The hard part of this site is that it asks for several kinds of chemistry at once. The target is the thiamine biosynthesis protein ThiS from Porphyromonas, a small sulfur-carrier protein with a ubiquitin-like fold. The face in question has a greasy strand patch, a pair of oppositely charged neighbours on another strand edge, an exposed tryptophan, and a flexible glycine-rich tail with an arginine in it. A binder has to bury the grease without leaving the charges unanswered. The binder here is an antibody Fv. Everything below, structures and changes in binding alike, is computed; nothing has been measured.

Target sequence: MEITLNRERIEIPENSSLETILKEHGWENGHVAVAINKTIIKRTAWAETIIRPGDDILIIGAVRGG

Starting binder sequence: VH: QVQLLQSGAELVRPGASVTLSCKASGYDILFYNTHWVKQTPVRGLDWIGAFFPIIDHVASNQKVKGRAILTADKSSSTAYMELRSLTSEDSAVYYCTRGDFILGLDVWGTGTTVTVSS VL: DVLMTQTPLSLPVSLGGQASISCRSSQSLLNSNGNTYLEWYLQKPGQSPKLLIYKVSNRASGVPDRFSGSGSGTDFTLKISRVETEDLGVYYCFQGSSGTLTFGGGTKLEIK

HC is the heavy chain variable domain and LC the light. Binder residues carry one of those tags, and residues without one belong to the target. Numbering simply runs along each chain as shown, so it isn't Kabat or IMGT.

In the starting model, HC F31 sits on the greasy patch (A35, K38, I40, L58, I60), with HC F52 and HC I54 beside it. HC D100 pairs with R7 and hydrogen-bonds to N6, while HC L103 rests on E8. HC F101 lies in the middle, touching W27, V32, I59 and the tail from G61 to R64. The light chain covers W27, G26 and R64. Each step below makes one swap in the parent sequence, meaning the best design so far.

Step 1 is HC F31->N, in CDR-H1. The binder with this swap should bind the target less avidly than the parent sequence, so the parent stays. The phenylalanine covers A35, K38, I40, L58 and I60. The model can't place the asparagine variant reliably, so its new contacts can't be read. A likely reason for the loss is that a short polar side chain is a poor replacement for an aromatic ring on a mostly apolar patch.

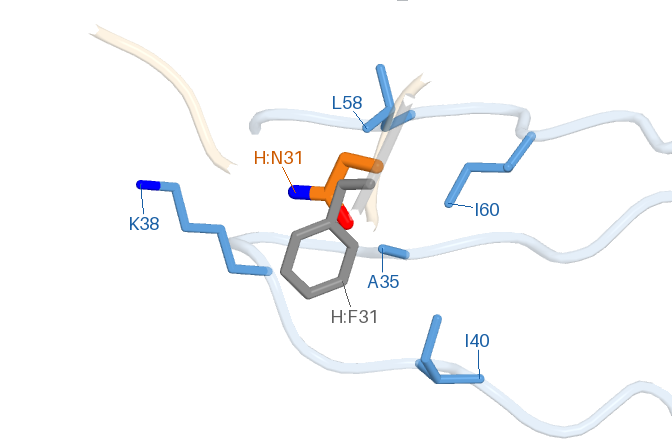
HC F31->N laid onto the earlier design's pose, with the old side chain gray, the new one orange and target residues A35, K38, I40, L58 and I60 blue. Here and below, any dashes link polar atoms that lie close in one sampled model; the description keeps to bonds found in a majority of the models.

Step 2 is HC F31->D, at the same position. Within the binder, this swap is predicted to decrease affinity for the target, and the parent is kept. The same five target contacts are at stake, and again there is no trustworthy placement for the new side chain. Aspartate is as short as asparagine and also charged, which probably suits the greasy neighbours no better, even with K38 nearby.

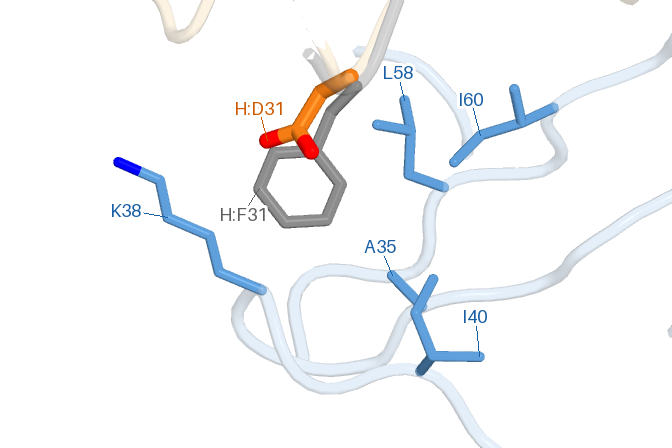
HC F31->D laid onto the earlier design's pose, with target residues A35, K38, I40, L58 and I60.

Step 3 is HC N33->T, also in CDR-H1. In terms of binding, it is a predicted improvement over the parent sequence, and it is carried forward. The asparagine side chain hydrogen-bonds to the backbone of G61; the threonine gives that up and packs against G61 and A62. Around it, HC H35 reaches A62 and HC F52 shifts onto A33 and I60, while HC D100 loses a backbone hydrogen bond to R64. Threonine's methyl group may simply suit this small, apolar spot better.

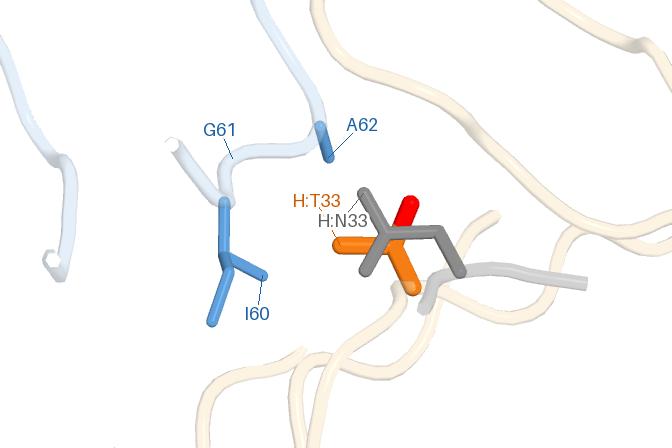
HC N33->T beside target residues I60, G61 and A62.

Step 4 is HC F52->Q, in CDR-H2. With this swap, predicted binding comes out stronger than for the parent sequence, so glutamine joins threonine in the new parent. The phenylalanine packs on A33, I60 and G61; the glutamine keeps I60 and G61, adds A62 and leaves A33. HC I55 now covers A33 and G61, and HC T33 hydrogen-bonds to the backbone of G61. One contact goes missing, a backbone pairing between LC G96 and R64. The inference is that this spot doesn't need an aromatic ring, and that a flexible polar chain can lie along it while its neighbours handle the grease.

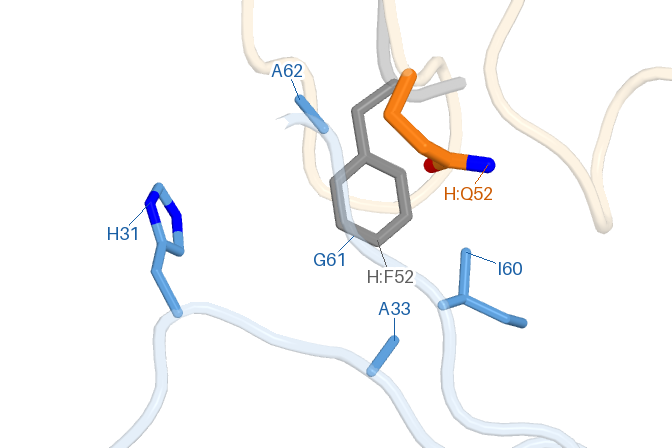
HC F52->Q beside target residues H31, A33, I60, G61 and A62.

Step 5 is HC F31->E, back at the greasy patch. The binder with this swap should bind the target about as avidly as the parent sequence, and phenylalanine stays. The ring's five contacts shrink to packing on L58, but the glutamate gains a salt bridge with K38. That charge pairing plausibly pays for the lost greasy contact. Glutamate is one carbon longer than aspartate, which may be why it copes where aspartate didn't, though the two were tried in different parents.

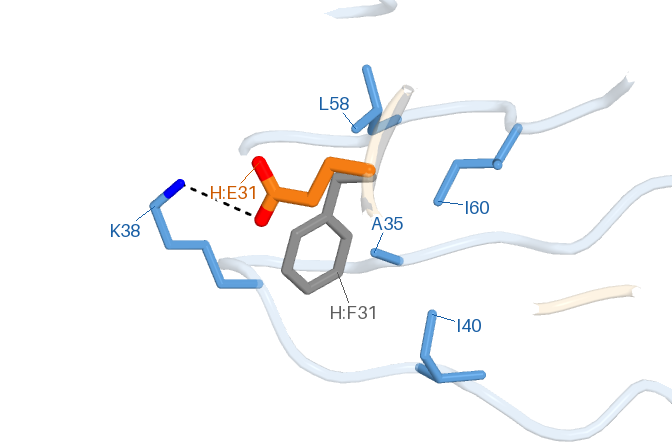
HC F31->E beside target residues A35, K38, I40, L58 and I60.

Step 6 is HC A50->I, in CDR-H2. Within the binder, this swap is not predicted to alter affinity for the target, and alanine stays. The alanine has only marginal contact with A62, whereas the bigger isoleucine packs on it properly. In exchange, HC T33 loses its hydrogen bond to the backbone of G61, and HC Q52 comes away from G61 and A62. The extra greasy contact seems to be offset by what the neighbours give up.

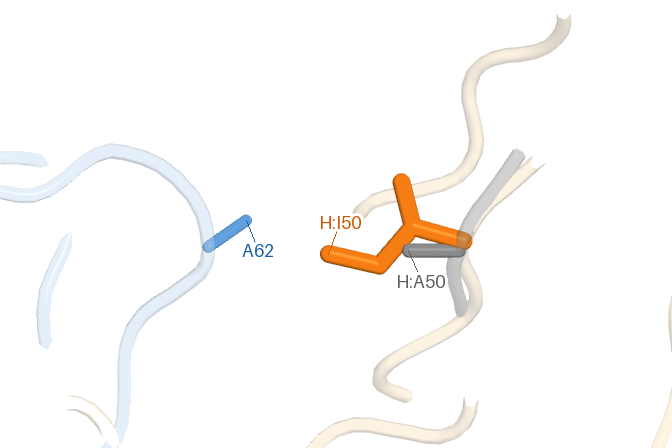
HC A50->I beside target residue A62.

Step 7 is LC N33->D, in CDR-L1. In terms of binding, it is predicted to be neither a gain nor a loss relative to the parent sequence, which stays as it was. The asparagine packs on G26; the aspartate also packs on W27 and hydrogen-bonds to it. HC I102 gains W27 as well, but LC Y37 loses it and HC F101 loses V63. The contacts look reshuffled around the tryptophan rather than clearly improved.

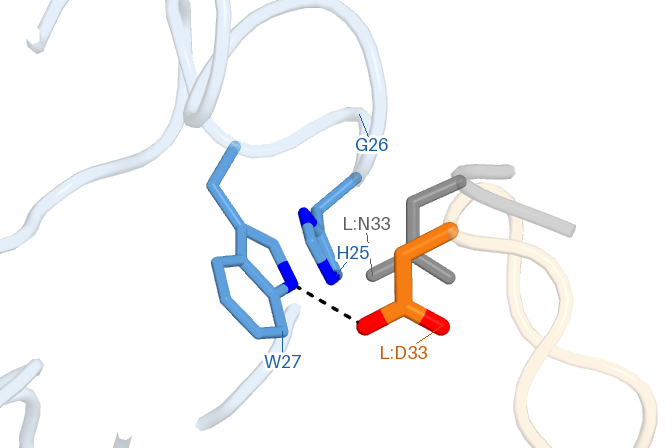
LC N33->D beside target residues H25, G26 and W27.

Step 8 is LC G96->S, in CDR-L3. With this swap, predicted binding comes out about equal to the parent sequence, and glycine is kept. Position 96 uses its backbone to hydrogen-bond to R64, and that survives. The serine adds another hydrogen bond to R64, but the salt bridge from LC E39 to the same arginine disappears. One polar contact for another is a plausible reading of the flat result.

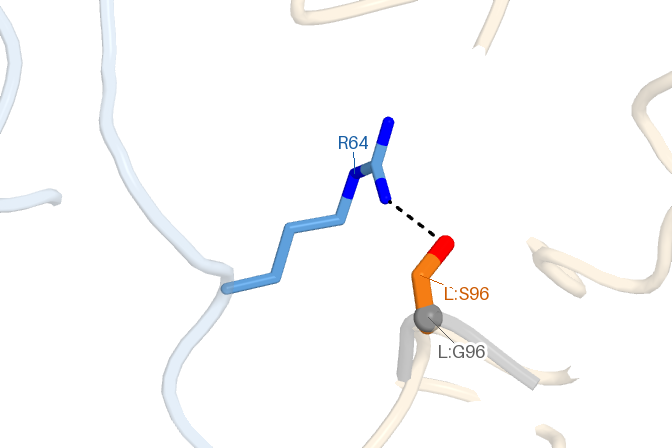
LC G96->S beside target residue R64.

Step 9 is HC L103->K, in CDR-H3. The binder with this swap should bind the target more avidly than the parent sequence, and lysine is carried forward. The leucine only packs on R7 and E8. The lysine still packs on both, and adds a salt bridge with E8 and a hydrogen bond to the backbone of R7. It also puts a positive charge near R7, but pairing with E8 probably outweighs that. Nearby, HC Y32 gains a hydrogen bond to R7, while LC Y54 lets go of E8.

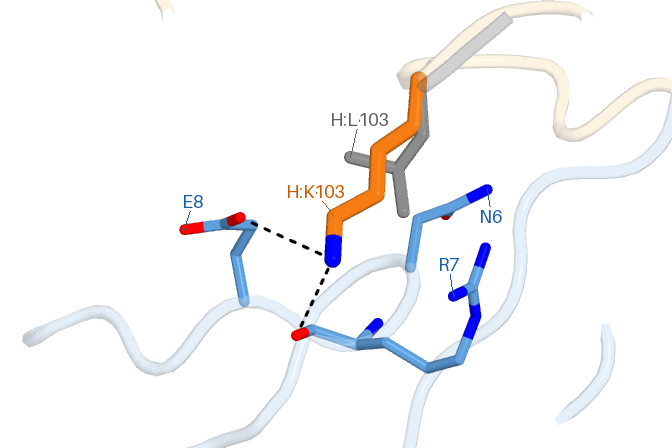
HC L103->K beside target residues N6, R7 and E8.

Step 10 is HC F31->Y. Within the binder, this swap is not predicted to alter affinity for the target, so phenylalanine remains. The tyrosine keeps all five contacts, A35, K38, I40, L58 and I60, and adds a hydrogen bond to the backbone of K38. An aromatic ring clearly still fits here in the model, but the contacts don't explain why the added bond brings no predicted gain.

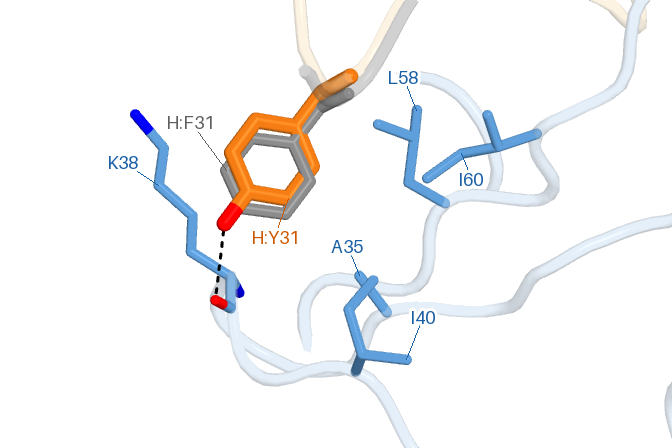
HC F31->Y beside target residues A35, K38, I40, L58 and I60.

Step 11 is LC N31->H, in CDR-L1. In terms of binding, it is a predicted improvement over the parent sequence, and it is carried forward. The asparagine has only glancing contact with R64 and G65. The histidine packs on W27 and R64 and hydrogen-bonds to the backbone of R64. HC W47, HC A59 and LC L101 all pick up V63, though LC E39 loses its salt bridge with R64. An aromatic ring that can also hydrogen-bond is a sensible match for a tryptophan next to a polar tail.

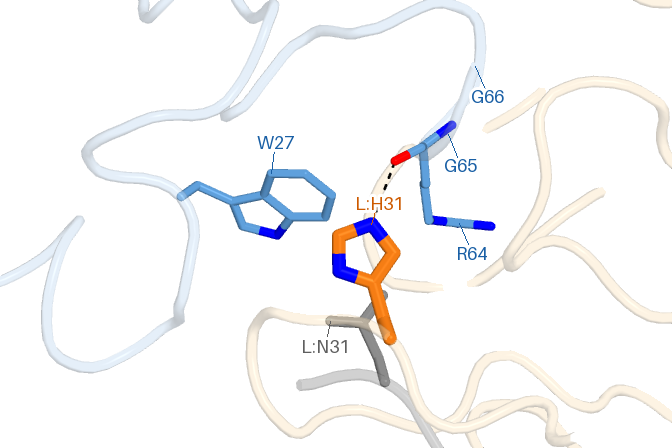
LC N31->H beside target residues W27, R64, G65 and G66.

Step 12 is LC G99->H, in CDR-L3. With this swap, predicted binding comes out about equal to the parent sequence, and glycine stays. The glycine sits at the fringe of V63, G65 and G66, and so does the histidine. The bigger side chain makes no firm new contact, which fits the lack of change.

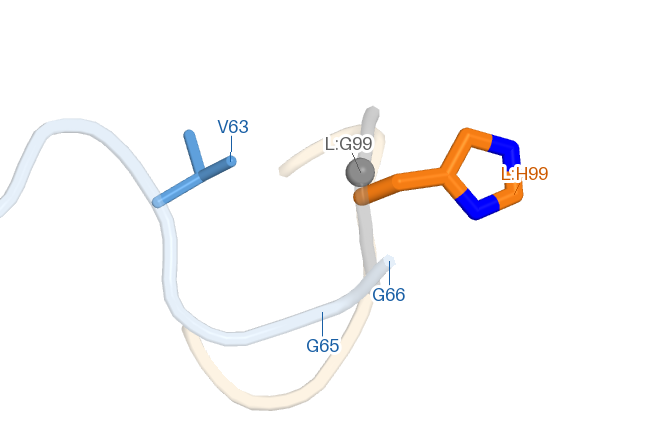
LC G99->H beside target residues V63, G65 and G66.

Step 13 is LC L101->I, in CDR-L3. The binder with this swap should bind the target about as avidly as the parent sequence, and leucine stays. The leucine packs on V63, while the isoleucine holds no lasting contact with the target. Meanwhile LC E39 regains its salt bridge with R64, and LC S98 forms a backbone pairing with G65. Those gains may cover the lost greasy contact.

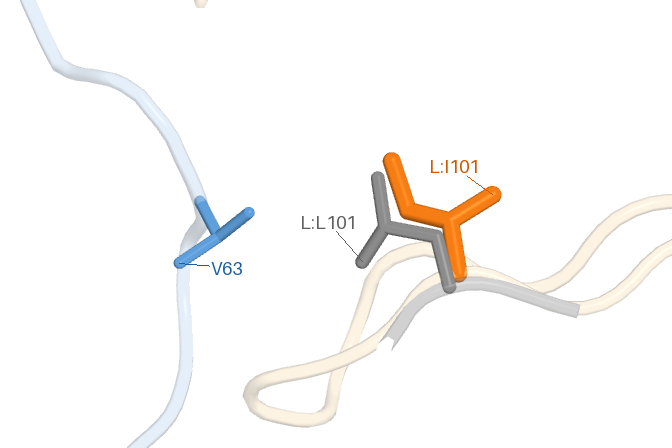
LC L101->I beside target residue V63.

Step 14 is LC N33->T. Within the binder, this swap is not predicted to alter affinity for the target, so asparagine stays. The asparagine packs on G26, and the threonine packs on G26 and W27. As with aspartate here, touching the tryptophan brings no predicted benefit, so this position looks tolerant.

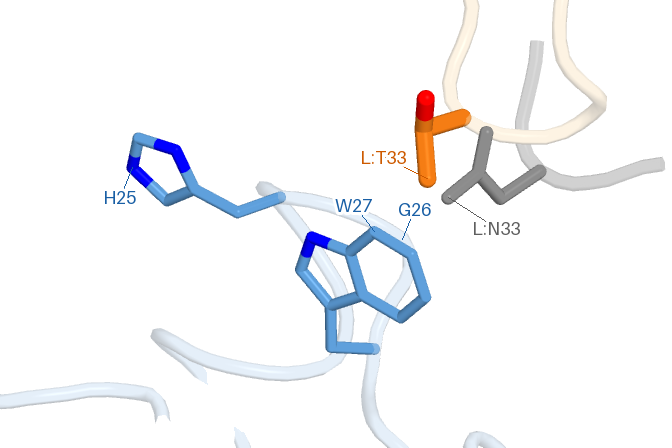
LC N33->T beside target residues H25, G26 and W27.

Step 15 is HC D100->P, in CDR-H3. In terms of binding, it is predicted to be a large step backward from the parent sequence, which is kept. The aspartate hydrogen-bonds to N6 and forms a salt bridge with R7. The proline has neither, just a marginal touch on R64. HC Y32 also loses its hydrogen bond to R7, and HC F31 loses I60. Leaving R7 without its acidic partner is the likeliest problem, and proline's rigidity may add to it.

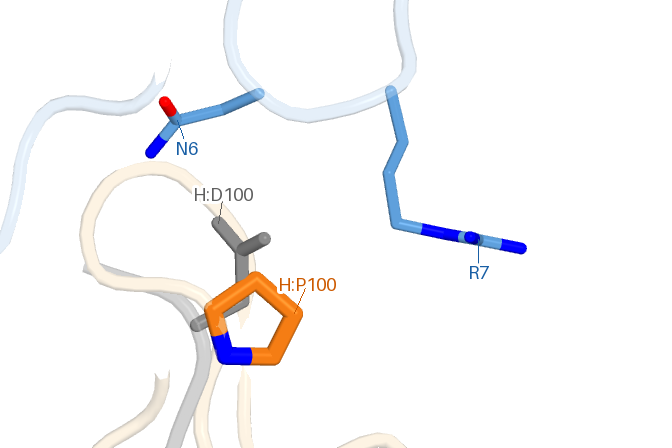
HC D100->P beside target residues N6 and R7.

Step 16 is HC D100->T. With this swap, predicted binding comes out weaker than for the parent sequence, and aspartate stays. The threonine's backbone hydrogen-bonds to N6, but the salt bridge with R7 is gone. The HC Y32 and HC F31 losses seen with proline recur. Threonine is polar but uncharged, so it can't replace the acid opposite an arginine.

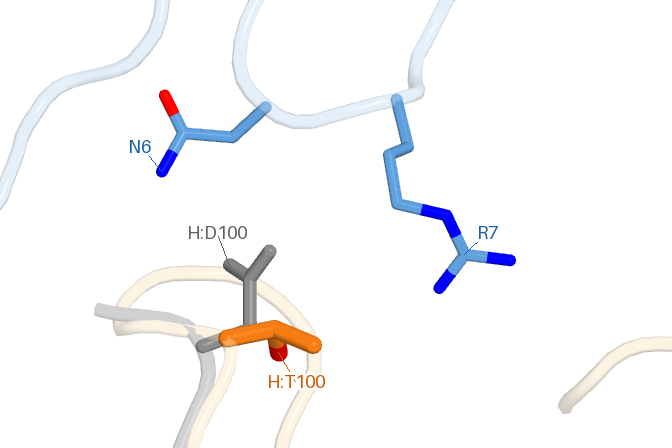
HC D100->T beside target residues N6 and R7.

Step 17 is HC K103->R. The binder with this swap should bind the target about as avidly as the parent sequence, and lysine stays. The arginine keeps the salt bridge with E8 and packs on it, but gives up the hydrogen bond to the backbone of R7 and the packing there. The retained positive charge opposite E8 probably accounts for most of the tolerance.

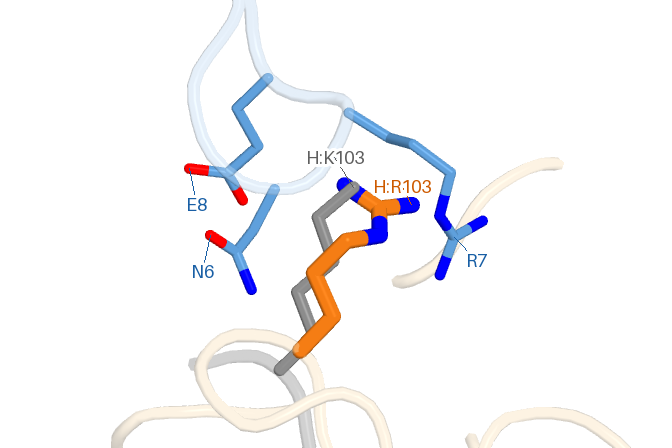
HC K103->R beside target residues N6, R7 and E8.

Step 18 is LC S98->D, in CDR-L3. Within the binder, this swap is not predicted to alter affinity for the target, and serine stays. Both side chains only skim V63, R64 and G65, and the aspartate makes no salt bridge with R64. HC W47 loses V63, with no visible cost. A side chain this peripheral has little leverage.

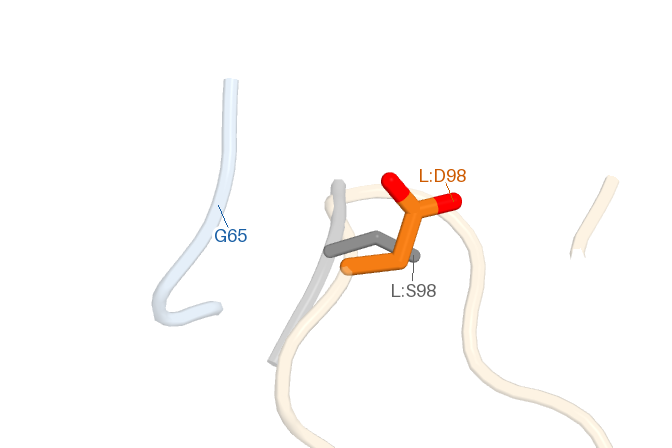
LC S98->D beside target residue G65.

The overall best is therefore the parent sequence carrying HC N33->T, HC F52->Q, HC L103->K and LC N31->H. It is predicted to bind far better than the starting design, with a confidently modelled interface.

Final binder sequence: VH: QVQLLQSGAELVRPGASVTLSCKASGYDILFYTTHWVKQTPVRGLDWIGAFQPIIDHVASNQKVKGRAILTADKSSSTAYMELRSLTSEDSAVYYCTRGDFIKGLDVWGTGTTVTVSS VL: DVLMTQTPLSLPVSLGGQASISCRSSQSLLHSNGNTYLEWYLQKPGQSPKLLIYKVSNRASGVPDRFSGSGSGTDFTLKISRVETEDLGVYYCFQGSSGTLTFGGGTKLEIK

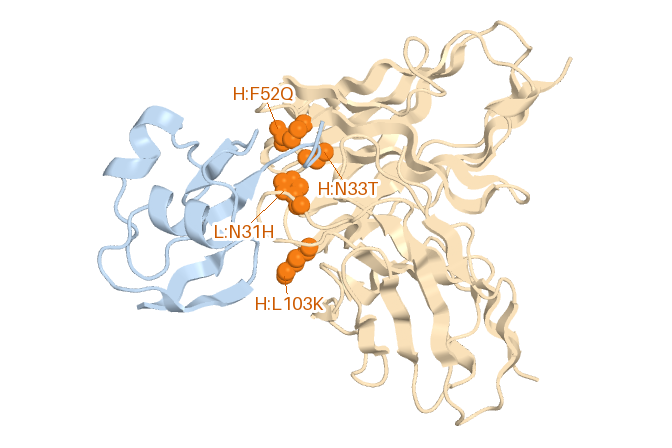
The whole final complex, with the target pale blue, the binder pale orange and the side chains that differ from the start as orange spheres.

So what does this target want? The predictions favor an acid at HC 100, facing R7 and N6: both replacements lose the salt bridge and are predicted to bind worse. They favor a positive charge at HC 103, opposite E8, where lysine beats leucine and arginine matches lysine. At HC 31, over the greasy patch, phenylalanine and tyrosine do equally well, and glutamate holds level by pairing with K38; the short polar asparagine and aspartate are the ones to avoid.

Near G61 and A62, small threonine is favored over asparagine at HC 33, and glutamine over phenylalanine at HC 52. Only one replacement was tried at each, so treat the side chain rules there as tentative. The same goes for LC 31, where histidine against W27 and R64 is favored over asparagine. HC F101 touches more of the target than any other residue in the final model, but it was never varied, so its importance is only inferred.

HC 50 and LC 33, 96, 98, 99 and 101 tolerate the swaps tried, which makes them poor places to look for large gains but possible places to adjust other properties. And don't just count contacts: several swaps here add a hydrogen bond or more packing with no predicted benefit, often while a neighbour loses something. The predictions favor matching the charges at R7 and E8 first, keeping the greasy patch covered, and then filling in around W27 and the tail.